A nanobody against a Sphaerotilaceae response regulator

An arginine near the end of a glycine-rich loop was the most distinctive residue of this site on a response regulator from Sphaerotilaceae. Around it lay an N-terminal stretch leading into a strand, and the end of a helix near the C-terminus. Every structure and outcome here was computed by a prediction model, and none was tested experimentally.

Target: MNTTDAALPVLVVGADRATAELLREWLADSGCAVEEDPSRGSGPGRYALIVVDVPYPRQGKTEPLQRMAHEYPGTPVIALSPTFHPSVEPSGEAARALGVHAVLPKPLHRGTLVAAAHRLLQLPPPPP

Starting nanobody: EVQLVESGGGLVQAGGSLRLSCVASGITVSTAFLAWYRQPPGNERDWVATIFRTRITYADSVKGRFTVSRDNAKNTLYLQMNSLEPEDTATYYCWDLARRIWGQGTLVTVSS

Here is the predicted structure of the unmutated complex.
């Protein structure tokens, strides 16, 4: 109940149950608490990081990313999609084109997810 | 116990400047995820600015006029407000994101 370390809230949008559970498990060791639905008082400054699962970022299917940028200006966003190349640079051209801070291909790998989260949260790099 | 205490509000004429303080206890300001919000009379709280480590972000309505800074020795977060407009009239709050804790607020009134 009472801890000396508060958890950084991370919003997860559009992920299925399995993906959300992986994100919750993998980010817990980084001091993060995953929320899947915004609680009362949502809006800018409420989350340290947002992860958006965009299964098909085809034409017109990036609306959730635009909505997050509008509702949470200044909050870093990671986009997940099975359509990103496995070798995509997380903070490269694809991220810039989508207006997000990082992109990660699915299936997710713990190491790449945690590294991206630590970089965007400005935490120390995770141990090898 | 964790507390955030705002001060420095008051009455100021349009075009003027004011500096708000948020003194923290039980929280280390240099590493905390902190924000300034404001609540205009009769309205919901609006985000003003966020600071976390080296990242500082501002709402478009205040960008270029407001500046956030910290004094780690005094464990204090500041909001420097310049070129104040009547629309900046609000109660200003300090917020700790991780702990979901608000300060009591400090009232800023900007007269025309």
């Amino acid at each position: 109940m009472n801890t000396t370390d508060a958890a950084l809230p991370v919003l997860v949008v559009g992920a299925d149950r399995a993906t959300a559970e992986l994100l919750r498990e993998w980010l817990a060791d980084s001091g993060c608490a995953v929320e899947e639905d915004p609680s009362r008082g949502s809006g800018p400054g409420r989350y340290a990081l947002i992860v958006v699962d965009v299964p098909y970022p085809r034409q017109g299917k990036t609306e959730p990313l635009q909505r997050m940028a509008h509702e949470y200006p200044g909050t870093p966003v990671i986009a997940l999609s099975p359509t990103f190349h496995p070798s995509v640079e997380p903070s490269g051209e694809a991220a810039r084109a989508l207006g997000v801070h990082a992109v990660l291909p699915k299936p997710l790998h713990r190491g790449t997810l945690v590294a991206a989260a630590h970089r965007l949260l400005q935490l120390p790099p995770p141990p090898p | 116990e964790v507390q955030l205490v705002e001060s420095g509000g008051g009455l100021v004429q349009a075009g003027g400047s004011l500096r708000l303080s948020c003194v923290a206890s039980g929280i280390t300001v240099s590493t905390a995820f902190l924000a300034w919000y404001r609540q205009p009379p009769g309205n919901e709280r609006d985000w003003v600015a966020t600071i976390f480590r080296t990242r500082i972000t501002y709402a478009d309505s205040v960008k270029g006029r407001f500046t956030v800074s910290r004094d780690n020795a005094k464990n204090t977060l500041y909001l420097q407000m310049n070129s104040l407009e009547p629309e900046d009239t609000a109660t200003y709050y300090c917020w700790d994101l991780a702990r979901r804790i608000w300060g009591q607020g400090t009232l800023v009134t900007v007269s025309s």

Numbering is sequential along each chain and follows no antibody scheme. At the start, the binder's Phe33 in CDR1 lay against the target's Leu8 and Ala48, while framework residues Tyr37 and Trp47 met the target's Pro44. CDR2 reached the helix end around target Leu121 and Gln122. CDR3 covered target Ala6, Pro9 and Gly45 to Tyr47, and made a salt bridge to Glu35. Each step applied one or more swaps to the best nanobody so far, the working design, and was compared with it.

Step 1. F33L/A98W was predicted to diminish binding. The model could no longer place the nanobody with confidence. The swaps took away the CDR1 ring that lay on target Leu8 and Ala48, and put a bulky indole where a CDR3 methyl had met target Ala6. Either could have spoiled the fit.

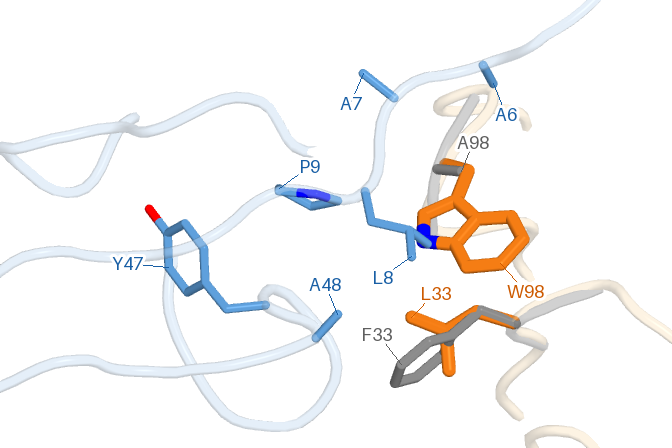
F33L/A98W laid onto the earlier pose near target Ala6, Leu8 and Ala48, with old side chains gray, new ones orange and target residues blue. Dashes in these pictures mark polar contacts in a single prediction; the text goes by what most predictions agree on, which may be fewer bonds.

Step 2. F33Y/T50Y/R53Y was also expected to diminish binding. In CDR2, Thr50 had only grazed the target's Gly45, and Arg53 had rested on its Gln122. Tyrosines there and at position 33 may have crowded the interface, but no reliable pose emerged to show where.

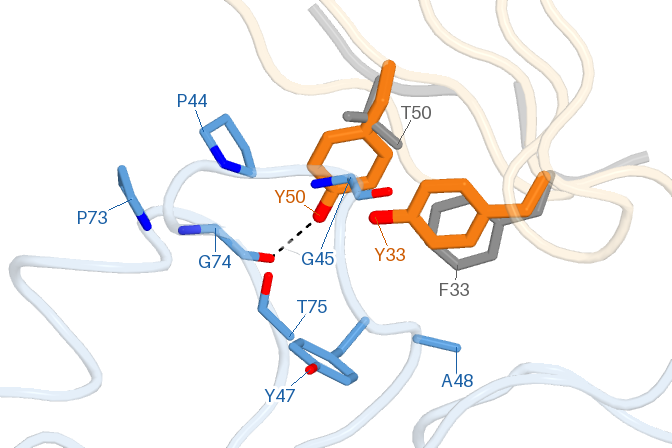
F33Y and T50Y near target Pro44, Gly45, Tyr47 and Ala48.

Step 3. F33Y alone diminished predicted binding. One added hydroxyl was enough to leave the pose uncertain. The binder's Phe33 had faced the nonpolar side chains of target Leu8 and Ala48, where a hydroxyl might have found neither room nor a hydrogen-bond partner.

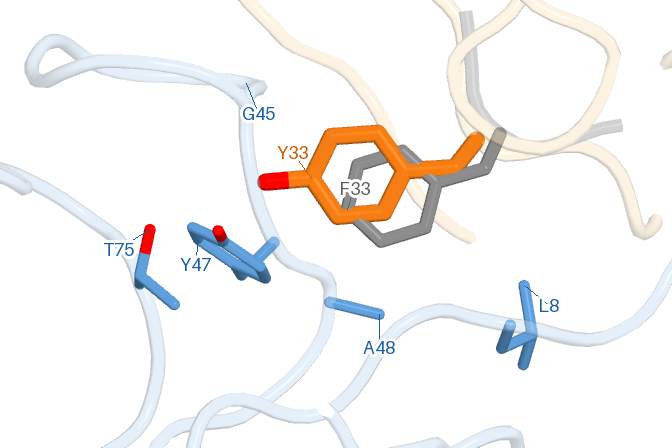
F33Y among target Leu8, Gly45, Tyr47, Ala48 and Thr75.

Step 4. With R53W/T54N, modelled binding was diminished. Both CDR2 residues had engaged the target's Gln122, Arg53 by packing and Thr54 through hydrogen bonds from its backbone and side chain. A rigid indole and a longer amide perhaps could not reproduce that arrangement. The complex was poorly defined, so the starting nanobody remained the working design.

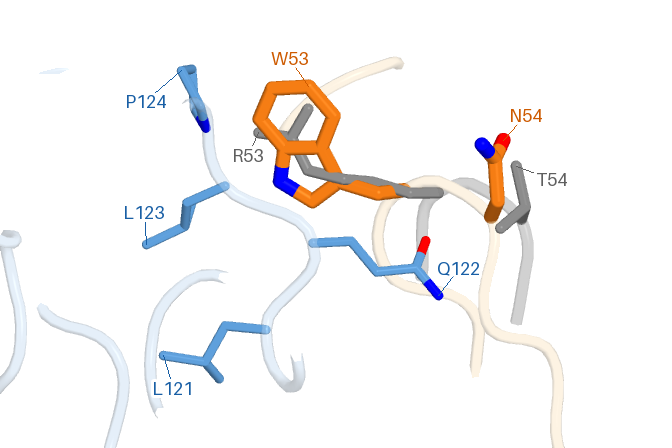
R53W/T54N beside target Leu121, Gln122 and Leu123.

Step 5. T57D was predicted to boost binding greatly, and it entered the working design. Thr57 in CDR2 had packed against the target's Gly74, whereas the aspartate only brushed Pro73 and Gly74. Elsewhere, the binder's Tyr37 gained a hydrogen bond to the backbone of target Ser42, and its Arg55 exchanged a bond to the backbone of target Leu120 for one to that of Ala48. Binder Thr54 lost its backbone bond to target Gln122. The aspartate's own contacts did not explain the gain, which may have come from the nanobody settling differently against the loop.

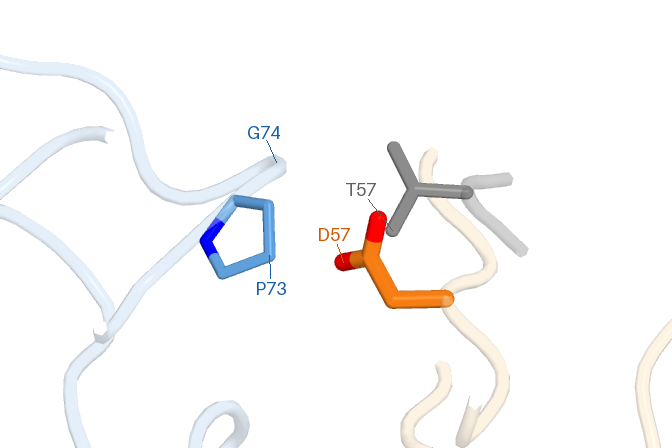
T57D next to target Pro73 and Gly74.

Step 6. S30E/D57T sharply diminished computed binding. Position 30 in CDR1 had no lasting contact with the target as either serine or glutamate. The restored Thr57 leaned on target Gly74 again, and the backbone bond from binder Thr54 to target Gln122 returned. Undoing the previous swap was the likely cause, although the glutamate may have contributed.

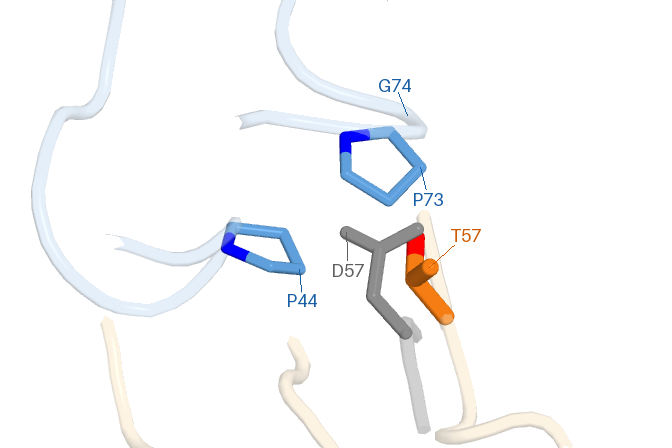
D57T near target Pro44, Pro73 and Gly74.

Step 7. The model predicted that R53E/R55V/L97G would diminish binding severely, and it found no dependable pose. The swaps reversed the binder's charge beside target Gln122, removed the arginine that reached target Ala48 and Pro76, and stripped away the CDR3 leucine lying on target Arg46. Their effects could not be separated.

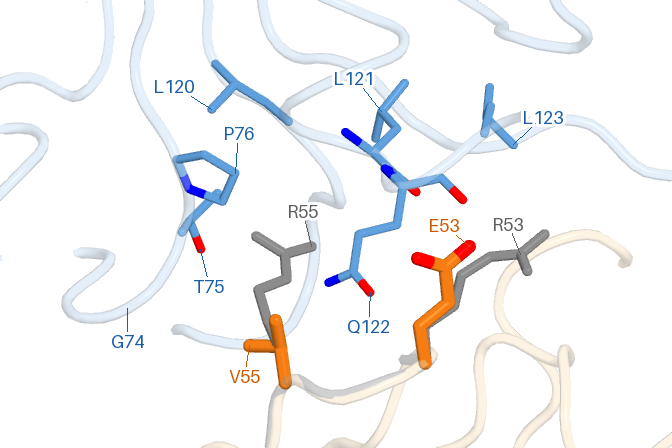
R53E and R55V overlaid on the earlier pose, near target Pro76, Leu121 and Gln122.

Step 8. F33S/L97A/R99K was expected to diminish binding substantially. In the working design, Phe33 now touched target Leu8, Pro9, Arg46, Tyr47 and Ala48, with the binder's Leu97 on Arg46 and its Arg99 on Ala6. Lysine preserved a charge, but serine and alanine gave up much nonpolar surface, a plausible reason why the nanobody found no settled position.

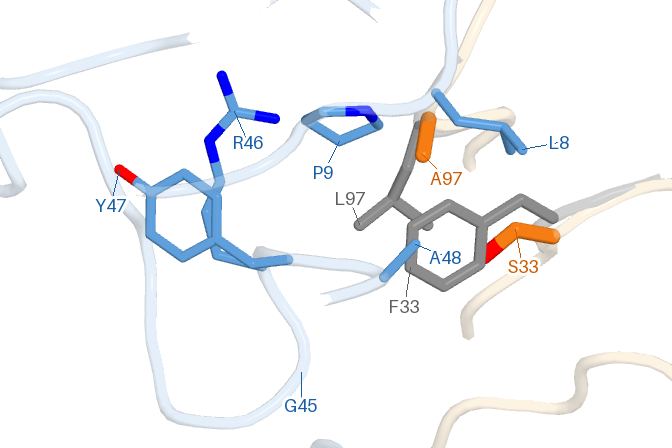
F33S and L97A overlaid on the earlier pose, with target Leu8, Pro9 and Gly45 to Ala48.

Step 9. Predicted binding was much diminished by F52G/R99M. Phe52 in CDR2 had spanned the target's Leu8, Ala48 and Leu121, a hydrophobic patch that glycine could not cover. Methionine meanwhile removed the binder's charge near target Ala6. Either loss might account for the unresolved pose.

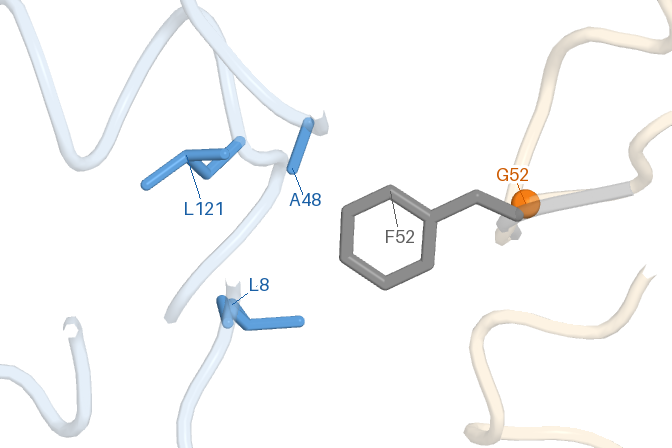
F52G overlaid on the earlier pose, facing target Leu8, Ala48 and Leu121.

Step 10. T28S/S30R/F52Y was predicted to boost binding, and all three swaps were carried forward. The two CDR1 positions made no persistent target contact before or after. The binder's Tyr52 no longer packed on target Ala48, but it kept Leu8 and Leu121 and added a hydrogen bond to the Leu121 backbone. Helix ends often expose carbonyls that can accept a bond from a hydroxyl. That made tyrosine the most plausible contributor, though it was not tried alone.

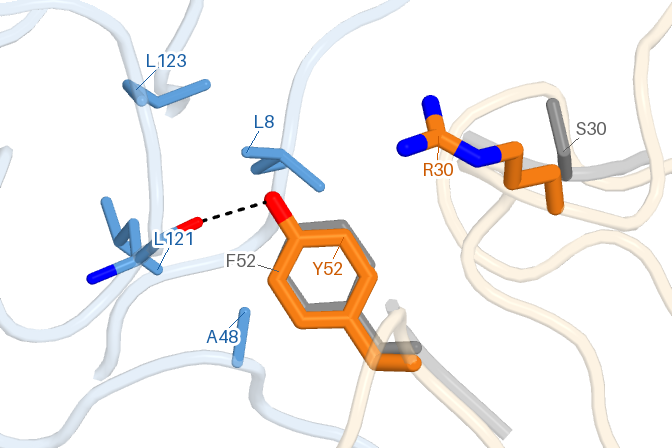
F52Y and S30R, with target Leu8, Ala48, Leu121 and Leu123.

Step 11. F33Y/R55S diminished modelled binding by a wide margin. Tyrosine at binder position 33 had already been unfavorable by itself, and serine was probably too short to replace Arg55 against target Pro76 and the Ala48 backbone. No trustworthy pose remained to show what the second swap cost.

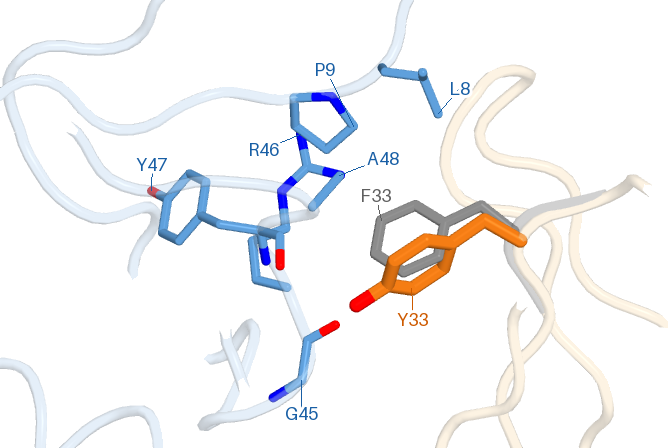
F33Y overlaid on the earlier pose, among target Leu8, Pro9 and Gly45 to Ala48.

Step 12. For T50A/Y52T/L97V, the prediction was greatly diminished binding. All three side chains became smaller, and the placement became uncertain. The binder's Thr50 had barely met target Gly45, but Tyr52 had covered target Leu8 and Leu121, and Leu97 had lain along target Arg46 while bonding to it through the binder backbone. Threonine and valine probably lacked the reach for that packing.

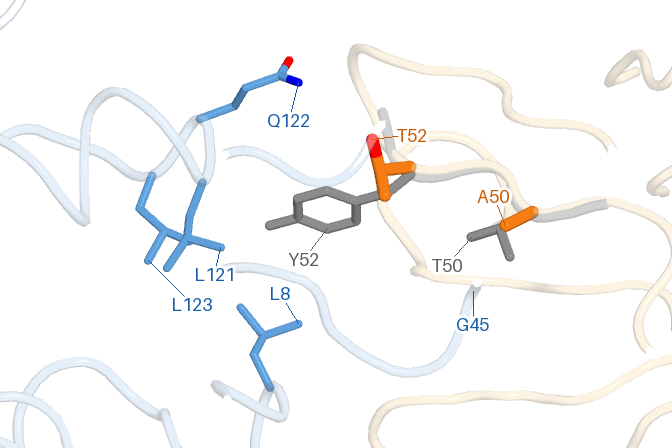
T50A and Y52T overlaid on the earlier pose, near target Leu8, Gly45 and Leu121.

Step 13. F33L by itself was predicted to diminish binding strongly. The leucine still touched target Leu8 and Pro9 but lost Arg46, Tyr47 and Ala48. Nearby, the binder's Tyr37 switched its hydrogen bond from the target's Ser42 backbone to Arg46, and binder Asp57 came away from target Gly74. Hydrophobicity alone was apparently not enough. Taken with the tyrosine result, this suggested a need for a flat, unsubstituted ring bridging the strand and the loop.

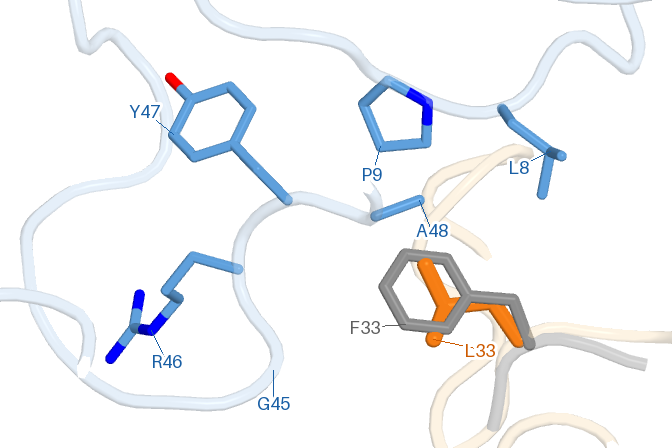
F33L between target Leu8 and Pro9 and the Gly45 to Ala48 stretch.

Step 14. F33D/D57Q was computed to diminish binding heavily, leaving no credible pose. It put a carboxylate where the binder's ring had packed between target Leu8 and Ala48, and removed one from beside target Gly74. Burying a charge would be costly, although losing Asp57 may also have mattered.

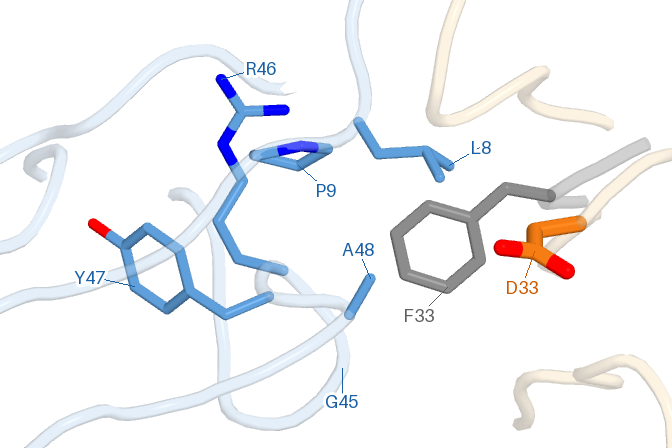
F33D overlaid on the earlier pose, with target Leu8, Pro9 and Gly45 to Ala48.

Step 15. R100K left predicted binding essentially unchanged and was not retained. Arg100 in CDR3 had formed a salt bridge with target Glu35 while sitting near the like charge of target Arg46. Lysine lost the bridge and stayed close to Arg46. However, binder Thr50 gained a hydrogen bond to the target's Gly45 backbone, and binder Ala98 gained packing and a backbone-to-backbone bond with target Ala7. Either these compensated or the bridge was worth little.

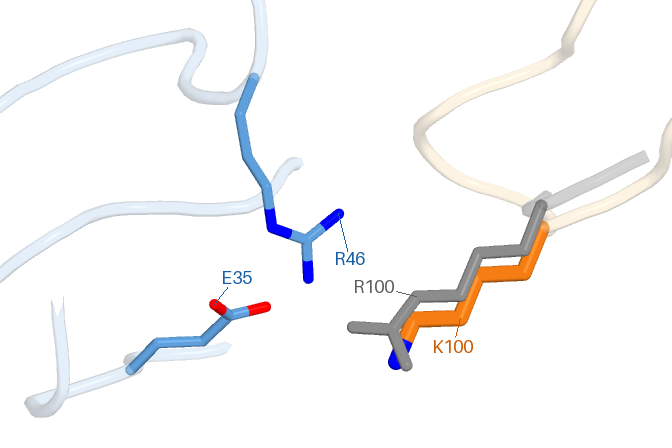
R100K with target Glu35 and Arg46.

Step 16. A large drop in predicted binding followed R99E. The glutamate in CDR3 packed against target Ala6 as the arginine had, but it brought negative charge near the target's Asp5, so repulsion was a possible cause. The loop contacts also shifted. Binder Phe33 traded target Arg46 for Gly45, Trp47 lost its contact with Gly45, and Tyr37 again left the target's Ser42 backbone for Arg46.

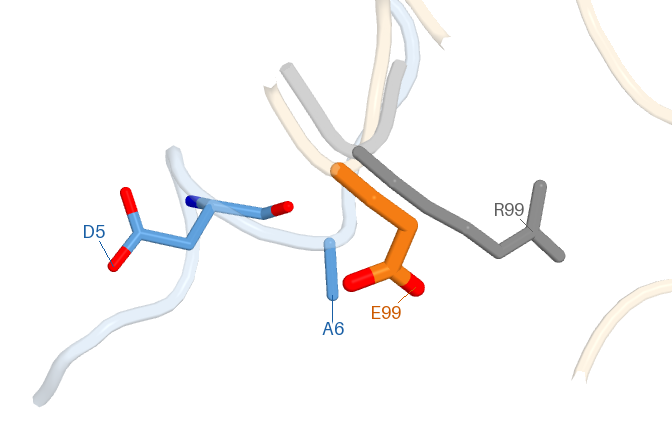
R99E beside target Asp5 and Ala6.

Step 17. T50S/Y52I/A98R was expected to diminish binding markedly. The binder lost a methyl near target Gly45, along with the ring and hydroxyl that had engaged target Leu121. It also gained a long, charged side chain where Ala98 had lain against target Leu8. The latter two changes seemed the more disruptive, but the pose was too uncertain to tell.

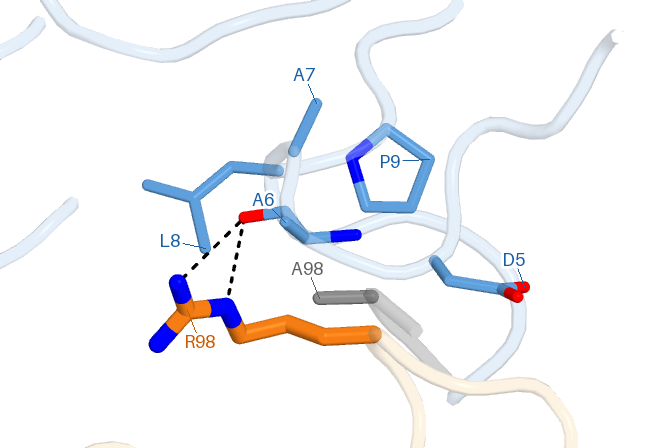
A98R along target Asp5 to Pro9.

Step 18. R53K/A98G boosted predicted binding and became the working design. The binder's Lys53 kept the packing on target Gln122 and added a hydrogen bond to its backbone. Gly98 gave up the contact with target Leu8 and only skimmed Ala7, Pro9 and Arg46. Binder Thr50 now packed on target Gly45 and bonded to its backbone, Arg55 left target Pro76 and bonded to Thr75, and Asp57 loosened from target Gly74. The lysine's new bond or a more pliable CDR3 could have helped, and neither swap was isolated.

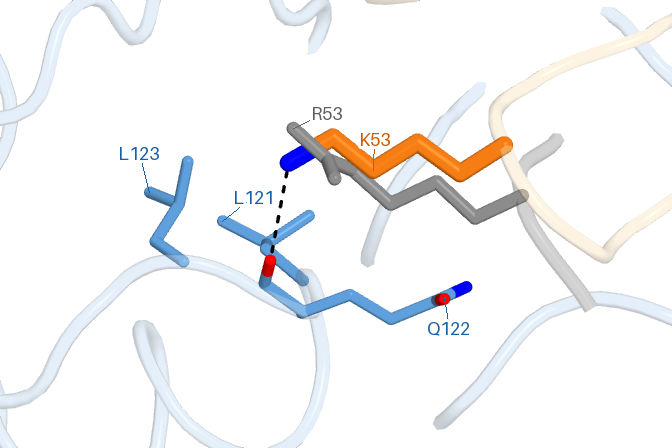
R53K beside target Leu121, Gln122 and Leu123.

Step 19. F33I/D57G/L97M was predicted to diminish binding drastically. Isoleucine replaced the ring lying on target Pro9 and Arg46 to Ala48, glycine removed the aspartate near target Gly74, and methionine altered the side chain against target Arg46. No pose could be assigned with confidence. Earlier single swaps made positions 33 and 57 the stronger suspects.

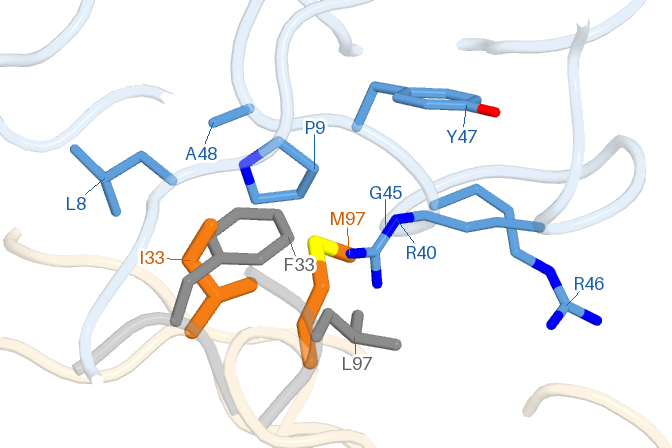
F33I and L97M with target Pro9, Arg40 and Gly45 to Ala48.

The best design overall came from step 18 and carried T28S/S30R/F52Y/R53K/T57D/A98G. It was predicted to bind far better than the starting nanobody, with a confidently modelled interface.

Final nanobody: EVQLVESGGGLVQAGGSLRLSCVASGISVRTAFLAWYRQPPGNERDWVATIYKTRIDYADSVKGRFTVSRDNAKNTLYLQMNSLEPEDTATYYCWDLGRRIWGQGTLVTVSS

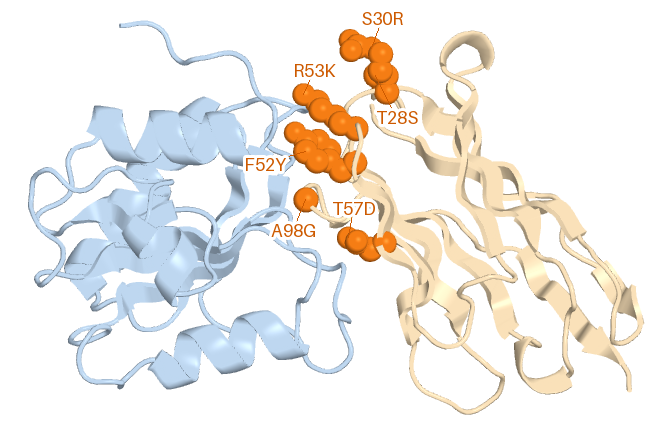
The final complex, with the target pale blue, the binder pale orange and the side chains that differ from the start as orange spheres.

For this target, the predictions favored a binder that combined nonpolar packing with hydrogen bonds to exposed backbone. At the center they favored phenylalanine at binder position 33, against target Pro9 and Arg46 to Ala48, with Leu97 alongside Arg46. Binder Tyr37, Trp47 and Thr50 held the target's loop from Ser42 to Gly45, though the first two were never varied. At the helix end, the favored arrangement was binder Tyr52 on target Leu8 and Leu121, with Lys53 and Thr54 bonding to target Gln122. The binder's long Arg55 reached target Thr75 and the Tyr47 backbone, and aspartate was strongly preferred to threonine at binder position 57 despite little direct contact.

In CDR3, the predictions favored a small residue at 98 and arginine at 99, which finished against target Thr4, Asp5 and Ala7. Arginine and lysine served about equally at 100. The clearest things to avoid were leucine or tyrosine at binder position 33, threonine at 57 and glutamate at 99. Removing the ring at 52, shrinking 55 or 97 and enlarging 98 also looked unfavorable, but those swaps were seen only in combination with others.